User: The target is a DUF4440 domain-containing protein from Alphaproteobacteria: MNNHDAKELLRVYEQYMACFLANDMDGINSLVTFPITYIADGQAKQLYSFPITPKEMMESKAWDTTIDVQTHVHGVNSSKGHIVSSGTRIRKDQSIIEKYTAFYAFTKTNNCWKMFAISDVILDLQVS

The starting nanobody, numbered sequentially, is: QVQLQESGGGLVQAGGSLRLSCAASERISNFNLFGWFRQAPGREREFLAQIRWSSGKTYYAESVKDRTTISRDNAKNTVYLEMNNLNADDTGIYFCAALLFEVDPEYIEYLYWGQGTQVTVSS

The predicted pose of the binder on its target:
């Protein structure tokens, strides 16, 4: 694994995370190749909008922010890379909504990294 | 735009101590990893200490480990650097740095930096 490619990919993931925390959908969409493949419920769906949005998360789950984020590069070269990231979603009162892990596939075209597939898992925990 | 703000610098007597603070313009708890660095004139920026925000787990550069403490205060949303038994070699600009997520050590690249605060140690 090339250390330079890994750092470059992690910078792009950082940008994605910063946009997500800021509810910046234009920023998120600029980092995605559409259609994006969303892998959930035993299916791979091709979507022309990003499947996991901060607005929907705030409205449906009372999401305030995400803490304890850990991110790992699981293979990268000059044109493709895989990231697995995990975190804890919390409400404004700091109670836990859920813990998750997510897999992201990125491709680099025209010197620009873009996400083209995502698969998330909500982890088992005692949170209502 | 996220900005980090250092405070607590200034003139310090040799043998004395410093206590620096770092706060963010946005919610500091969005950052998972914080580090402190310093730079003396004409020298490379030097790593001093690192703390994971949620767990409080710390890591120190060997050269300063015995007299340096990094800590956090969740209630004040602040990260601190304390260093004791100062000497002239501790003179420099001290920087706070942060990262939104934790990564493997070989990939750490702090992407958010403060402007720095000057610490000058006099005899």
């Amino acid at each position: 694994m090339n250390n330079h490619d890994a750092k470059e990919l992690l910078r792009v993931y950082e940008q994605y995370m910063a946009c997500f925390l800021a509810n910046d959908m234009d920023g998120i969409n600029s980092l995605v190749t559409f259609p994006i493949t969303y892998i959930a419920d035993g299916q791979a769906k091709q979507l022309y909008s990003f499947p996991i949005t901060p607005k929907e998360m705030m409205e449906s789950k009372a999401w305030d922010t995400t803490i304890d984020v850990q991110t790992h590069v699981h293979g990268v070269n000059s044109s493709k890379g895989h990231i697995v990231s995990s975190g804890t979603r919390i409400r404004k009162d700091q109670s836990i909504i859920e813990k998750y892990t997510a897999f992201y596939a990125f491709t680099k075209t025209n010197n620009c990294w873009k996400m083209f597939a995502i698969s998330d898992v909500i982890l088992d925990l005692q949170v209502s | 735009q996220v900005q980090l703000q250092e405070s607590g610098g200034g003139l310090v007597q040799a043998g004395g101590s410093l206590r620096l603070s770092c706060a963010a313009s946005e919610r500091i708890s969005n950052f998972n990893l914080f580090g402190w660095f310093r730079q003396a004139p004409g020298r490379e920026r030097e790593f001093l200490a690192q703390i994971r925000w949620s767990s409080g787990k710390t890591y120190y550069a060997e050269s300063v480990k015995d007299r340096t403490t990094i800590s956090r205060d969740n209630a004040k949303n602040t990260v601190y650097l304390e260093m004791n038994n100062l000497n002239a070699d501790d003179t420099g600009i001290y920087f706070c740095a942060a990262l939104l997520f934790e990564v493997d050590p070989e990939y750490i690249e702090y992407l958010y930096w403060g402007q720095g605060t000057q610490v000058t140690v006099s005899s």

All structures and binding effects here are predictions and may be mistaken.

What happens with lysine in place of the nanobody's Arg27 and aspartate in place of both Glu102 and Glu106?

Reply: Arg27 forms a salt bridge with target Asp64. Glu102 pairs backbones with target Val69 and Thr71 and touches Gln70, while Glu106 grazes target Asn3 and Lys7. Computed binding is essentially unchanged, so the starting design remains the current lead. Charges and contacts are preserved.

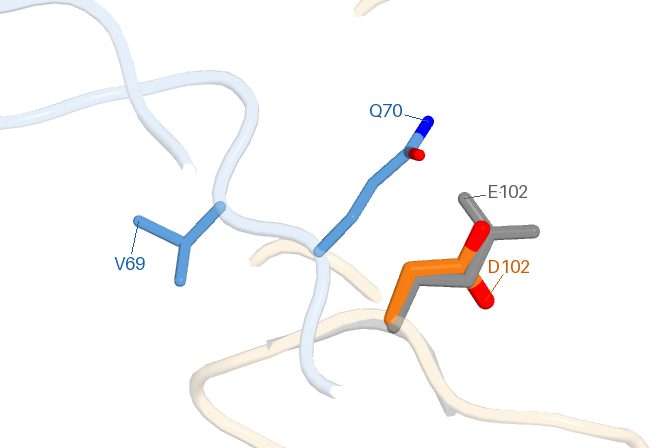
Aspartate in place of Glu102 beside target Val69 and Gln70, with the old side chain gray, the new orange and the target blue. Throughout, dashed lines are the polar contacts of just the one model drawn; the text follows the consensus of the predictions, so the two can differ.

User: What about glycine in place of Leu100, asparagine in place of Tyr107 and valine in place of Leu111?

Reply: Leu100 rests against target Glu14, Met17, Ala18 and Leu21, Tyr107 against target Ala6 and Leu10, and Leu111 against target Arg11 and Glu14. Computed binding drops sharply. No reliable pose emerges, plausibly because smaller side chains cover less of this helix.

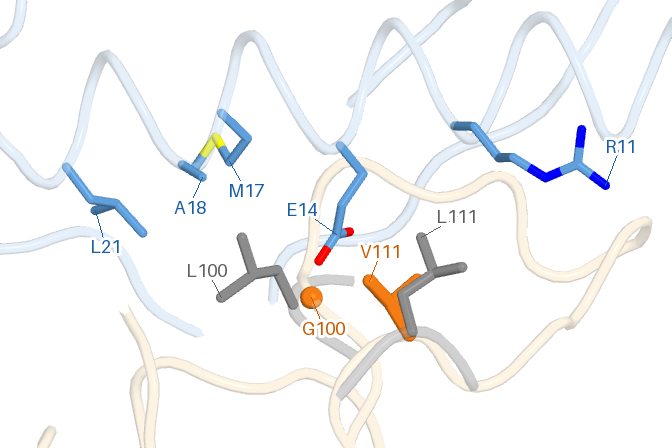
Gly100 and Val111, overlaid on the earlier pose, near target Arg11, Glu14 and Leu21.

User: And arginine in place of Leu100, with glutamate in place of Asp104?

Reply: Leu100 lies on that helix, and Asp104 only brushes target His72. This variant is predicted to improve binding greatly and becomes the current lead. Arg100 keeps the packing and adds a salt bridge to target Glu14, while the longer Glu104 hydrogen-bonds to His72. Either mutation could contribute.

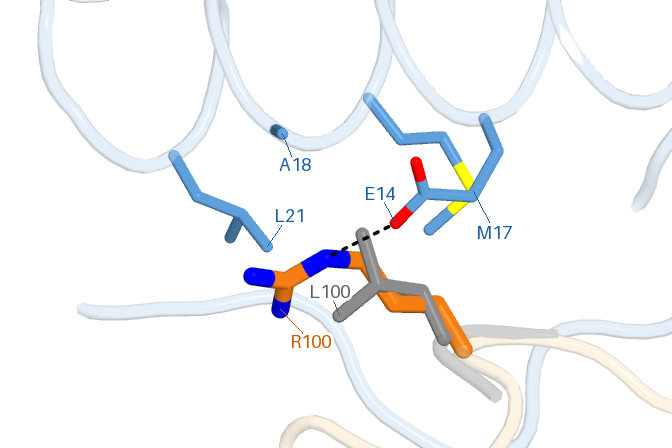
Arginine in place of Leu100, with target Glu14, Met17, Ala18 and Leu21.

User: Serine in place of Phe101 and tyrosine in place of Glu109?

Reply: Phe101 sits between the target's helix (Leu10, Tyr13, Glu14, Met17) and strand (Val69, Thr71). Glu109 pairs with target Arg11. Computed binding falls steeply, with no dependable pose. Serine probably leaves the ring's pocket empty.

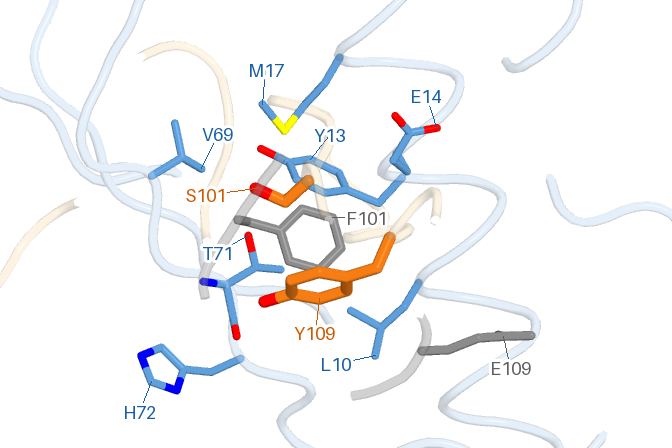
Ser101 and Tyr109, overlaid on the earlier pose, with target Leu10, Tyr13 and Val69.

User: Phenylalanine in place of Arg100 and aspartate in place of Glu102?

Reply: Arg100 bridges to target Glu14, and Glu102 runs along the target's strand. The pair is predicted to impair binding severely. Asp102 keeps the backbone pairing, but Phe100 loses the salt bridge and contact with target Met17, the likelier cause.

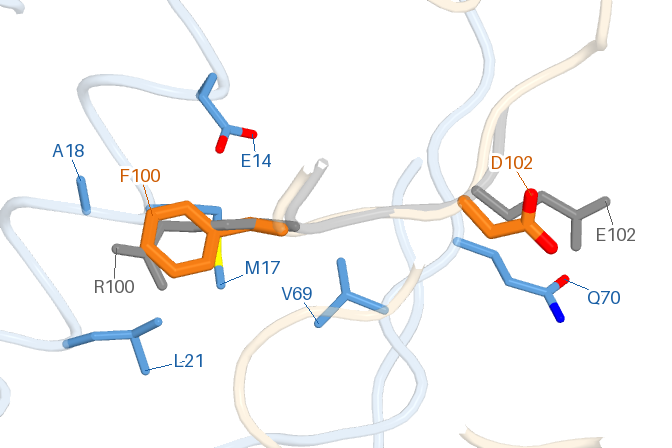
Phe100 and Asp102, with target Glu14, Met17, Val69 and Gln70.

User: How about glutamate in place of Asn30, alanine in place of Glu102 and threonine in place of Glu109?

Reply: The original residues engage the target's Thr65, strand backbone and Arg11, respectively. Computed binding goes far down. The variant cannot be placed reliably, so the cause is unresolved.

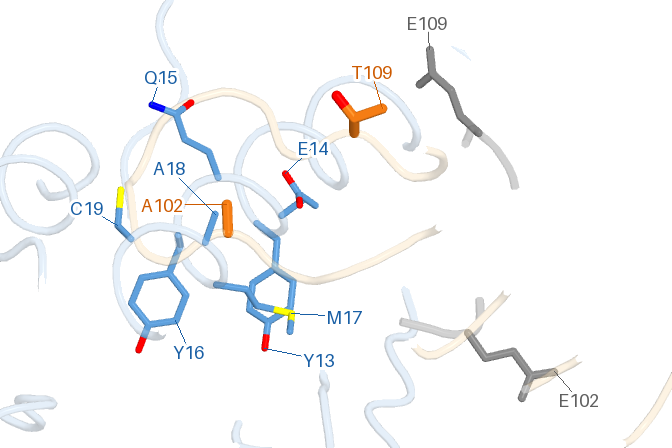
Ala102 and Thr109, overlaid on the earlier pose, with target Tyr13 through Cys19.

User: Arginine in place of Ser54 and methionine in place of Glu109?

Reply: Ser54, in CDR2, hydrogen-bonds to target Asp68, and Glu109 pairs with target Arg11. Computed binding goes down. Arg54 gains a salt bridge to Asp68, while Met109 trades one for packing against target Lys7 and Leu10. These contacts do not clearly explain the decline.

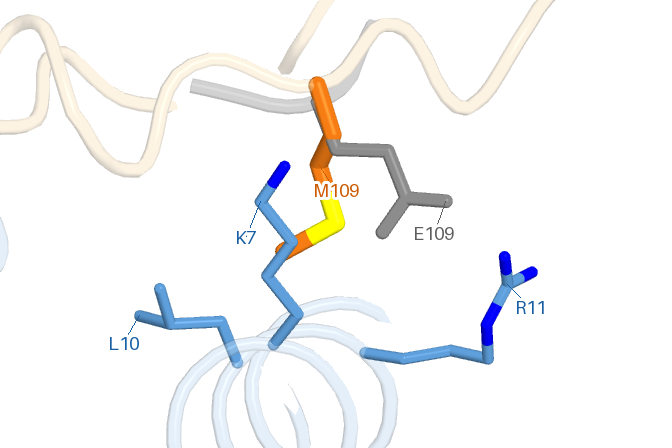
Methionine in place of Glu109, near target Lys7, Leu10 and Arg11.

User: Aspartate in place of Ser54 and lysine in place of Arg100?

Reply: Both original residues face target acids, Asp68 and Glu14. The variant is predicted to impair binding greatly, and its pose is uncertain. Asp54 may repel Asp68, and lysine may not reproduce arginine's bonding geometry.

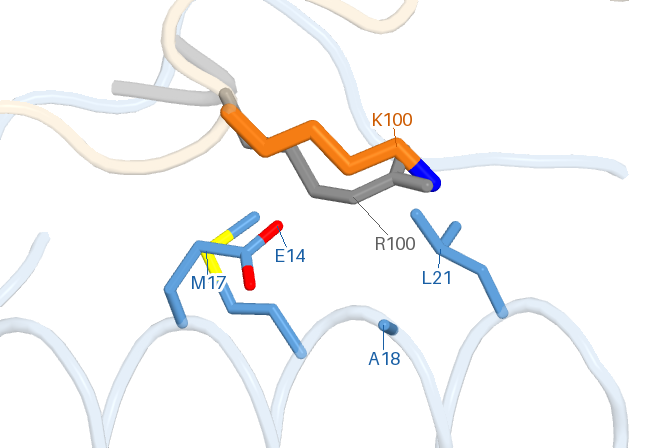
Lys100, overlaid on the earlier pose, with target Glu14, Met17, Ala18 and Leu21.

User: Leucine in place of Phe101 and phenylalanine in place of Tyr112?

Reply: Phe101 fills the pocket between helix and strand, and Tyr112 hydrogen-bonds to target Glu14. Computed binding drops heavily. Leu101 no longer reaches target Leu10 or Met17, and Phe112, lacking a hydroxyl, loses the hydrogen bond. Both losses may matter.

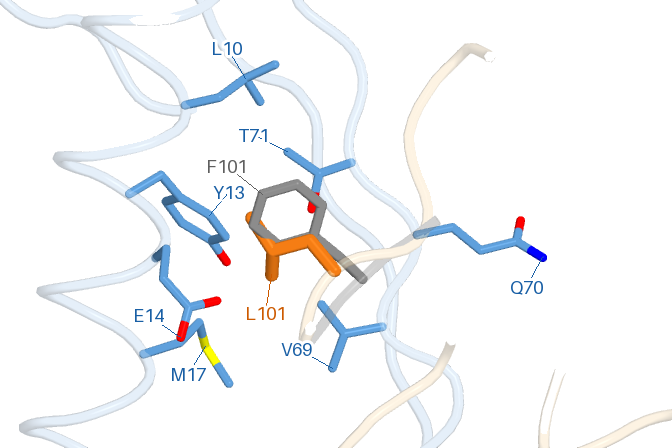
Leucine in place of Phe101, among target Leu10, Tyr13, Met17 and Val69.

User: What about tyrosine in place of Glu109 and histidine in place of Tyr112?

Reply: Glu109 pairs with target Arg11, and Tyr112 bonds to target Glu14. Computed binding goes up, making this the current lead. His112 keeps the hydrogen bond, while Tyr109 makes no lasting contact. The gain may arise in CDR2, where Arg52 now bridges to target Asp68 and Trp53 meets target Ile67. Tolerance of Tyr109 also points to Ser101 as the earlier problem.

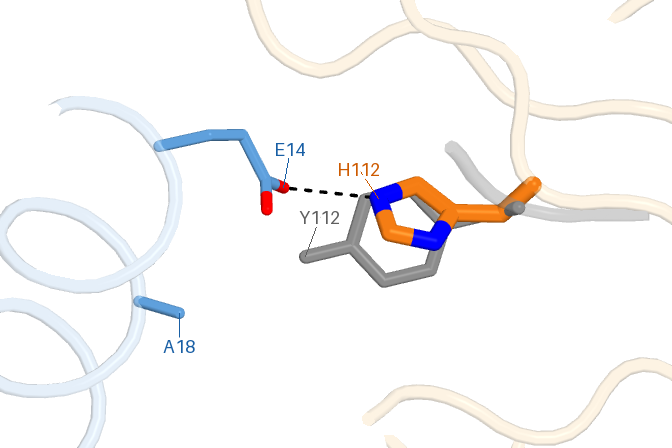
Histidine in place of Tyr112, near target Glu14 and Ala18.

User: Asparagine in place of Glu104, with tyrosine back in place of His112?

Reply: Glu104 hydrogen-bonds to target His72, and His112 to target Glu14. This is predicted to impair binding sharply. Asn104 bonds to target Gln70 and Thr71, and Tyr112 still bonds to Glu14. The cost may lie elsewhere in CDR3, as Tyr107 leaves target Ala6 and Leu10, and Tyr110 leaves target Arg11.

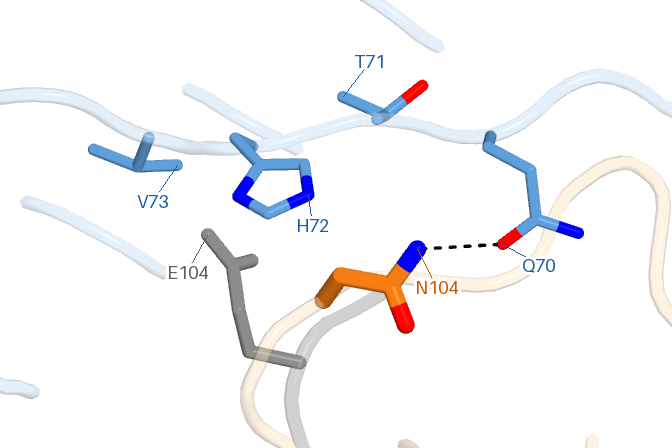
Asparagine in place of Glu104, beside target Gln70 through Val73.

User: Asparagine in place of Ser54, lysine in place of Glu104 and arginine in place of Tyr110?

Reply: Ser54 touches target Ile67 and Asp68, Glu104 holds target His72, and Tyr110 lies against target Lys7, Leu10 and Arg11. Computed binding plunges, leaving no trustworthy pose. Added positive charge near Lys7 and Arg11 is one possible reason.

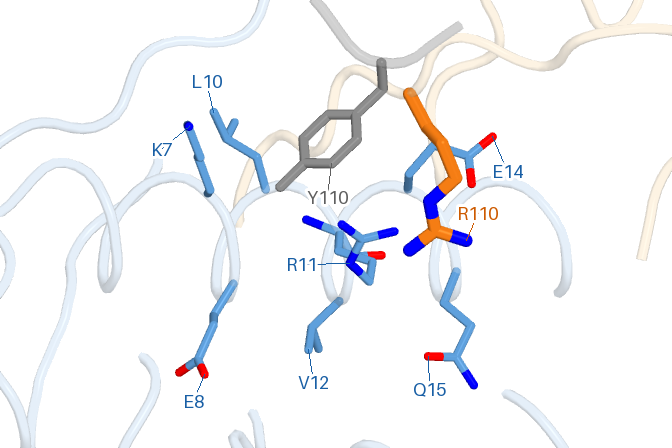
Arg110, overlaid on the earlier pose, near target Lys7, Leu10 and Arg11.

User: Asparagine in place of Glu104, alanine in place of Ile108 and glutamate back in place of Tyr109?

Reply: Glu104 bonds to target His72, Ile108 touches target Lys7, and Tyr109 has no stable partner. The variant is predicted to improve binding and becomes the current lead. Asn104 rests on His72 and bonds to the backbone of target Val73. Ala108 loses contact, while Glu109 forms a salt bridge with Lys7, perhaps using the vacated room. Asn104 has now accompanied both a loss and a gain, so context probably matters.

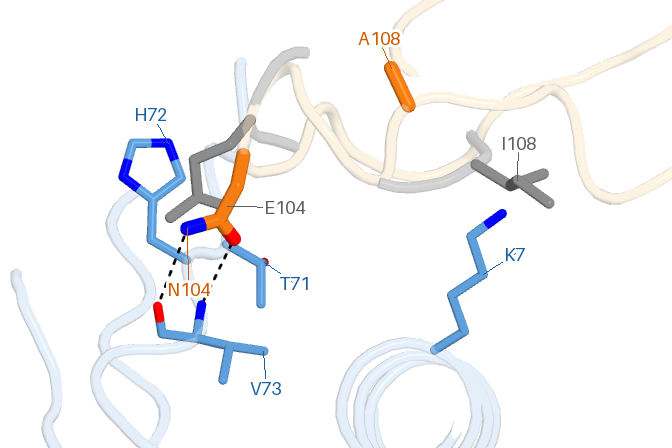
Asn104 and Ala108, with target Lys7, His72 and Val73.

User: Isoleucine in place of Asn30 and asparagine in place of Glu106?

Reply: Asn30, in CDR1, touches target Leu21 and hydrogen-bonds to target Thr65, while Glu106 has no consistent contact. Computed binding falls a long way, without a reliable pose. Isoleucine's side chain cannot hydrogen-bond, which may explain it.

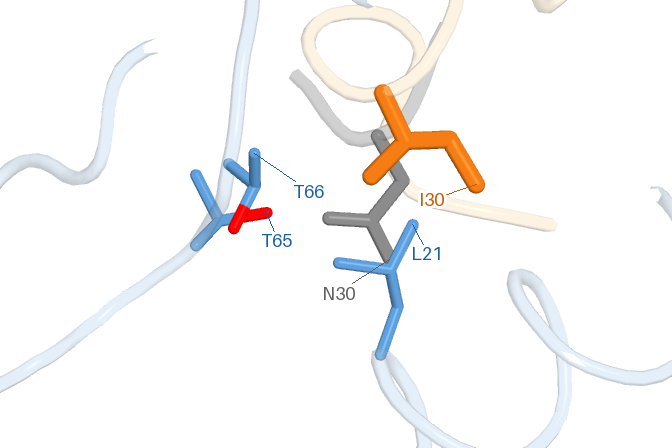
Isoleucine in place of Asn30, near target Leu21, Thr65 and Thr66.

User: Glycine in place of Trp53 and histidine in place of Asn104?

Reply: Trp53 covers target Ile67, Ile90 and Gln94, and Asn104 engages target His72 and Val73. The mutations are predicted to impair binding greatly. Neither new residue holds a contact, which probably loosens both ends of the strand interface.

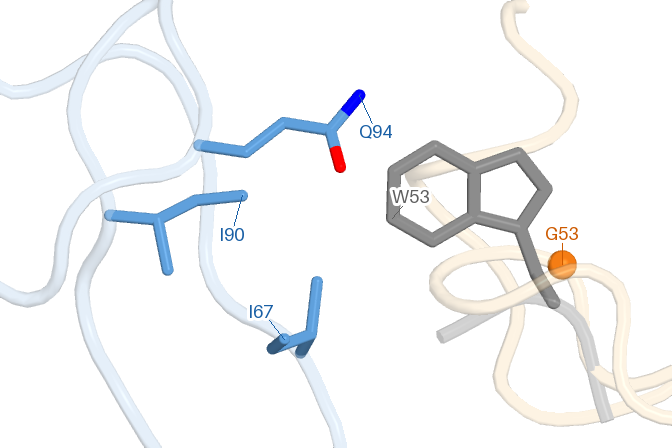
Glycine in place of Trp53, with target Ile67, Ile90 and Gln94.

User: Histidine in place of Phe101 and asparagine in place of Glu102?

Reply: Phe101 occupies the pocket by target Tyr13, and Glu102 pairs with the strand. Computed binding goes steeply down. Asn102 preserves the pairing, while His101 bonds to target Thr71 but loses Tyr13. A polar ring may suit this largely hydrophobic pocket poorly, and the nanobody's Trp53 and Arg100 also lose packing.

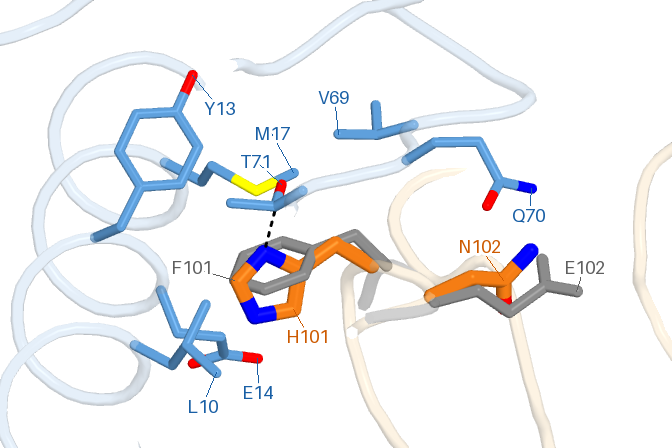
His101 and Asn102, with target Tyr13, Met17, Val69 and Thr71.

User: Tryptophan in place of Phe101 and glutamate in place of Asn104?

Reply: Phe101 sits in the same pocket, and Asn104 bonds to target Val73. Computed binding drops greatly. Trp101 keeps the pocket contacts and adds target Leu10, but the nanobody's Val103 loses Leu10, its Trp53 loses target Ile90 and Gln94, and Glu104 finds no steady partner. The bulkier ring may shift the nanobody, though its effect is not isolated.

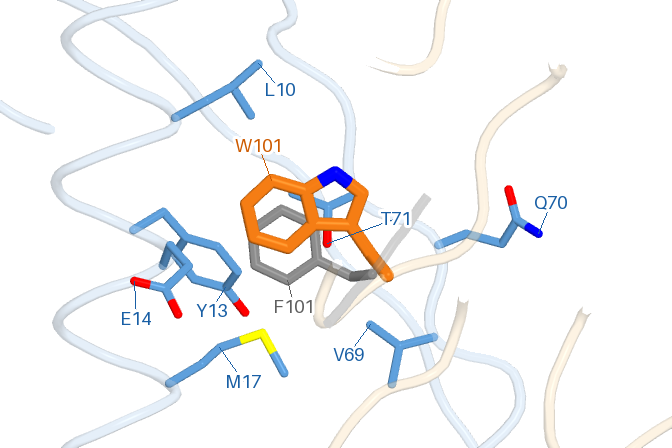
Tryptophan in place of Phe101, among target Leu10, Tyr13, Met17 and Val69.

User: Which design is best overall, and what does this target want?

Reply: The current lead, with Arg100, Asn104, Ala108 and His112, is predicted to bind far better than the start: QVQLQESGGGLVQAGGSLRLSCAASERISNFNLFGWFRQAPGREREFLAQIRWSSGKTYYAESVKDRTTISRDNAKNTVYLEMNNLNADDTGIYFCAALRFEVNPEYAEYLHWGQGTQVTVSS

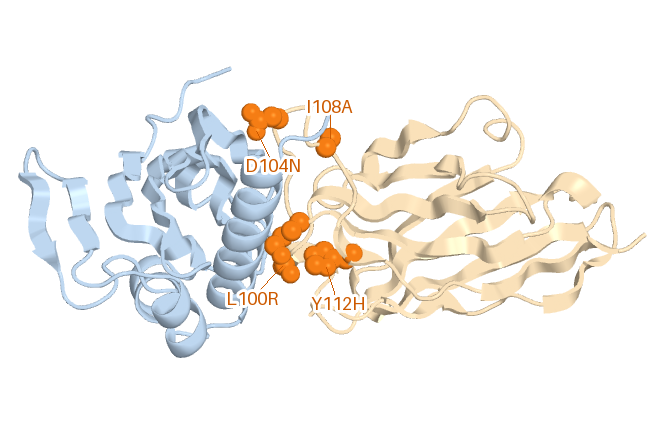
The final complex, with the target pale blue, the nanobody pale orange and side chains that differ from the start as orange spheres.

The predictions favor a CDR3 that grips both helix and strand. Phenylalanine at 101 fits between them, and the backbone at 102 pairs with target Val69 and Thr71, with glutamate or aspartate tolerated. Arginine at 100 combines packing with a salt bridge to target Glu14, which also takes a hydrogen bond from position 112. Tyr107 covers the helix near target Leu10, Glu109 meets target Lys7, and position 104 suits asparagine or glutamate near target His72, depending on context.

Outside CDR3, they favor keeping a positive residue at 27 facing target Asp64, Asn30 at target Thr65, Trp53 over target Ile67, and Arg52 and Ser54 at target Asp68.

They disfavor resizing Phe101 or making it polar, losing Arg100, shrinking large packing residues and putting like charges together. Because every variant combines mutations, these preferences remain inferences.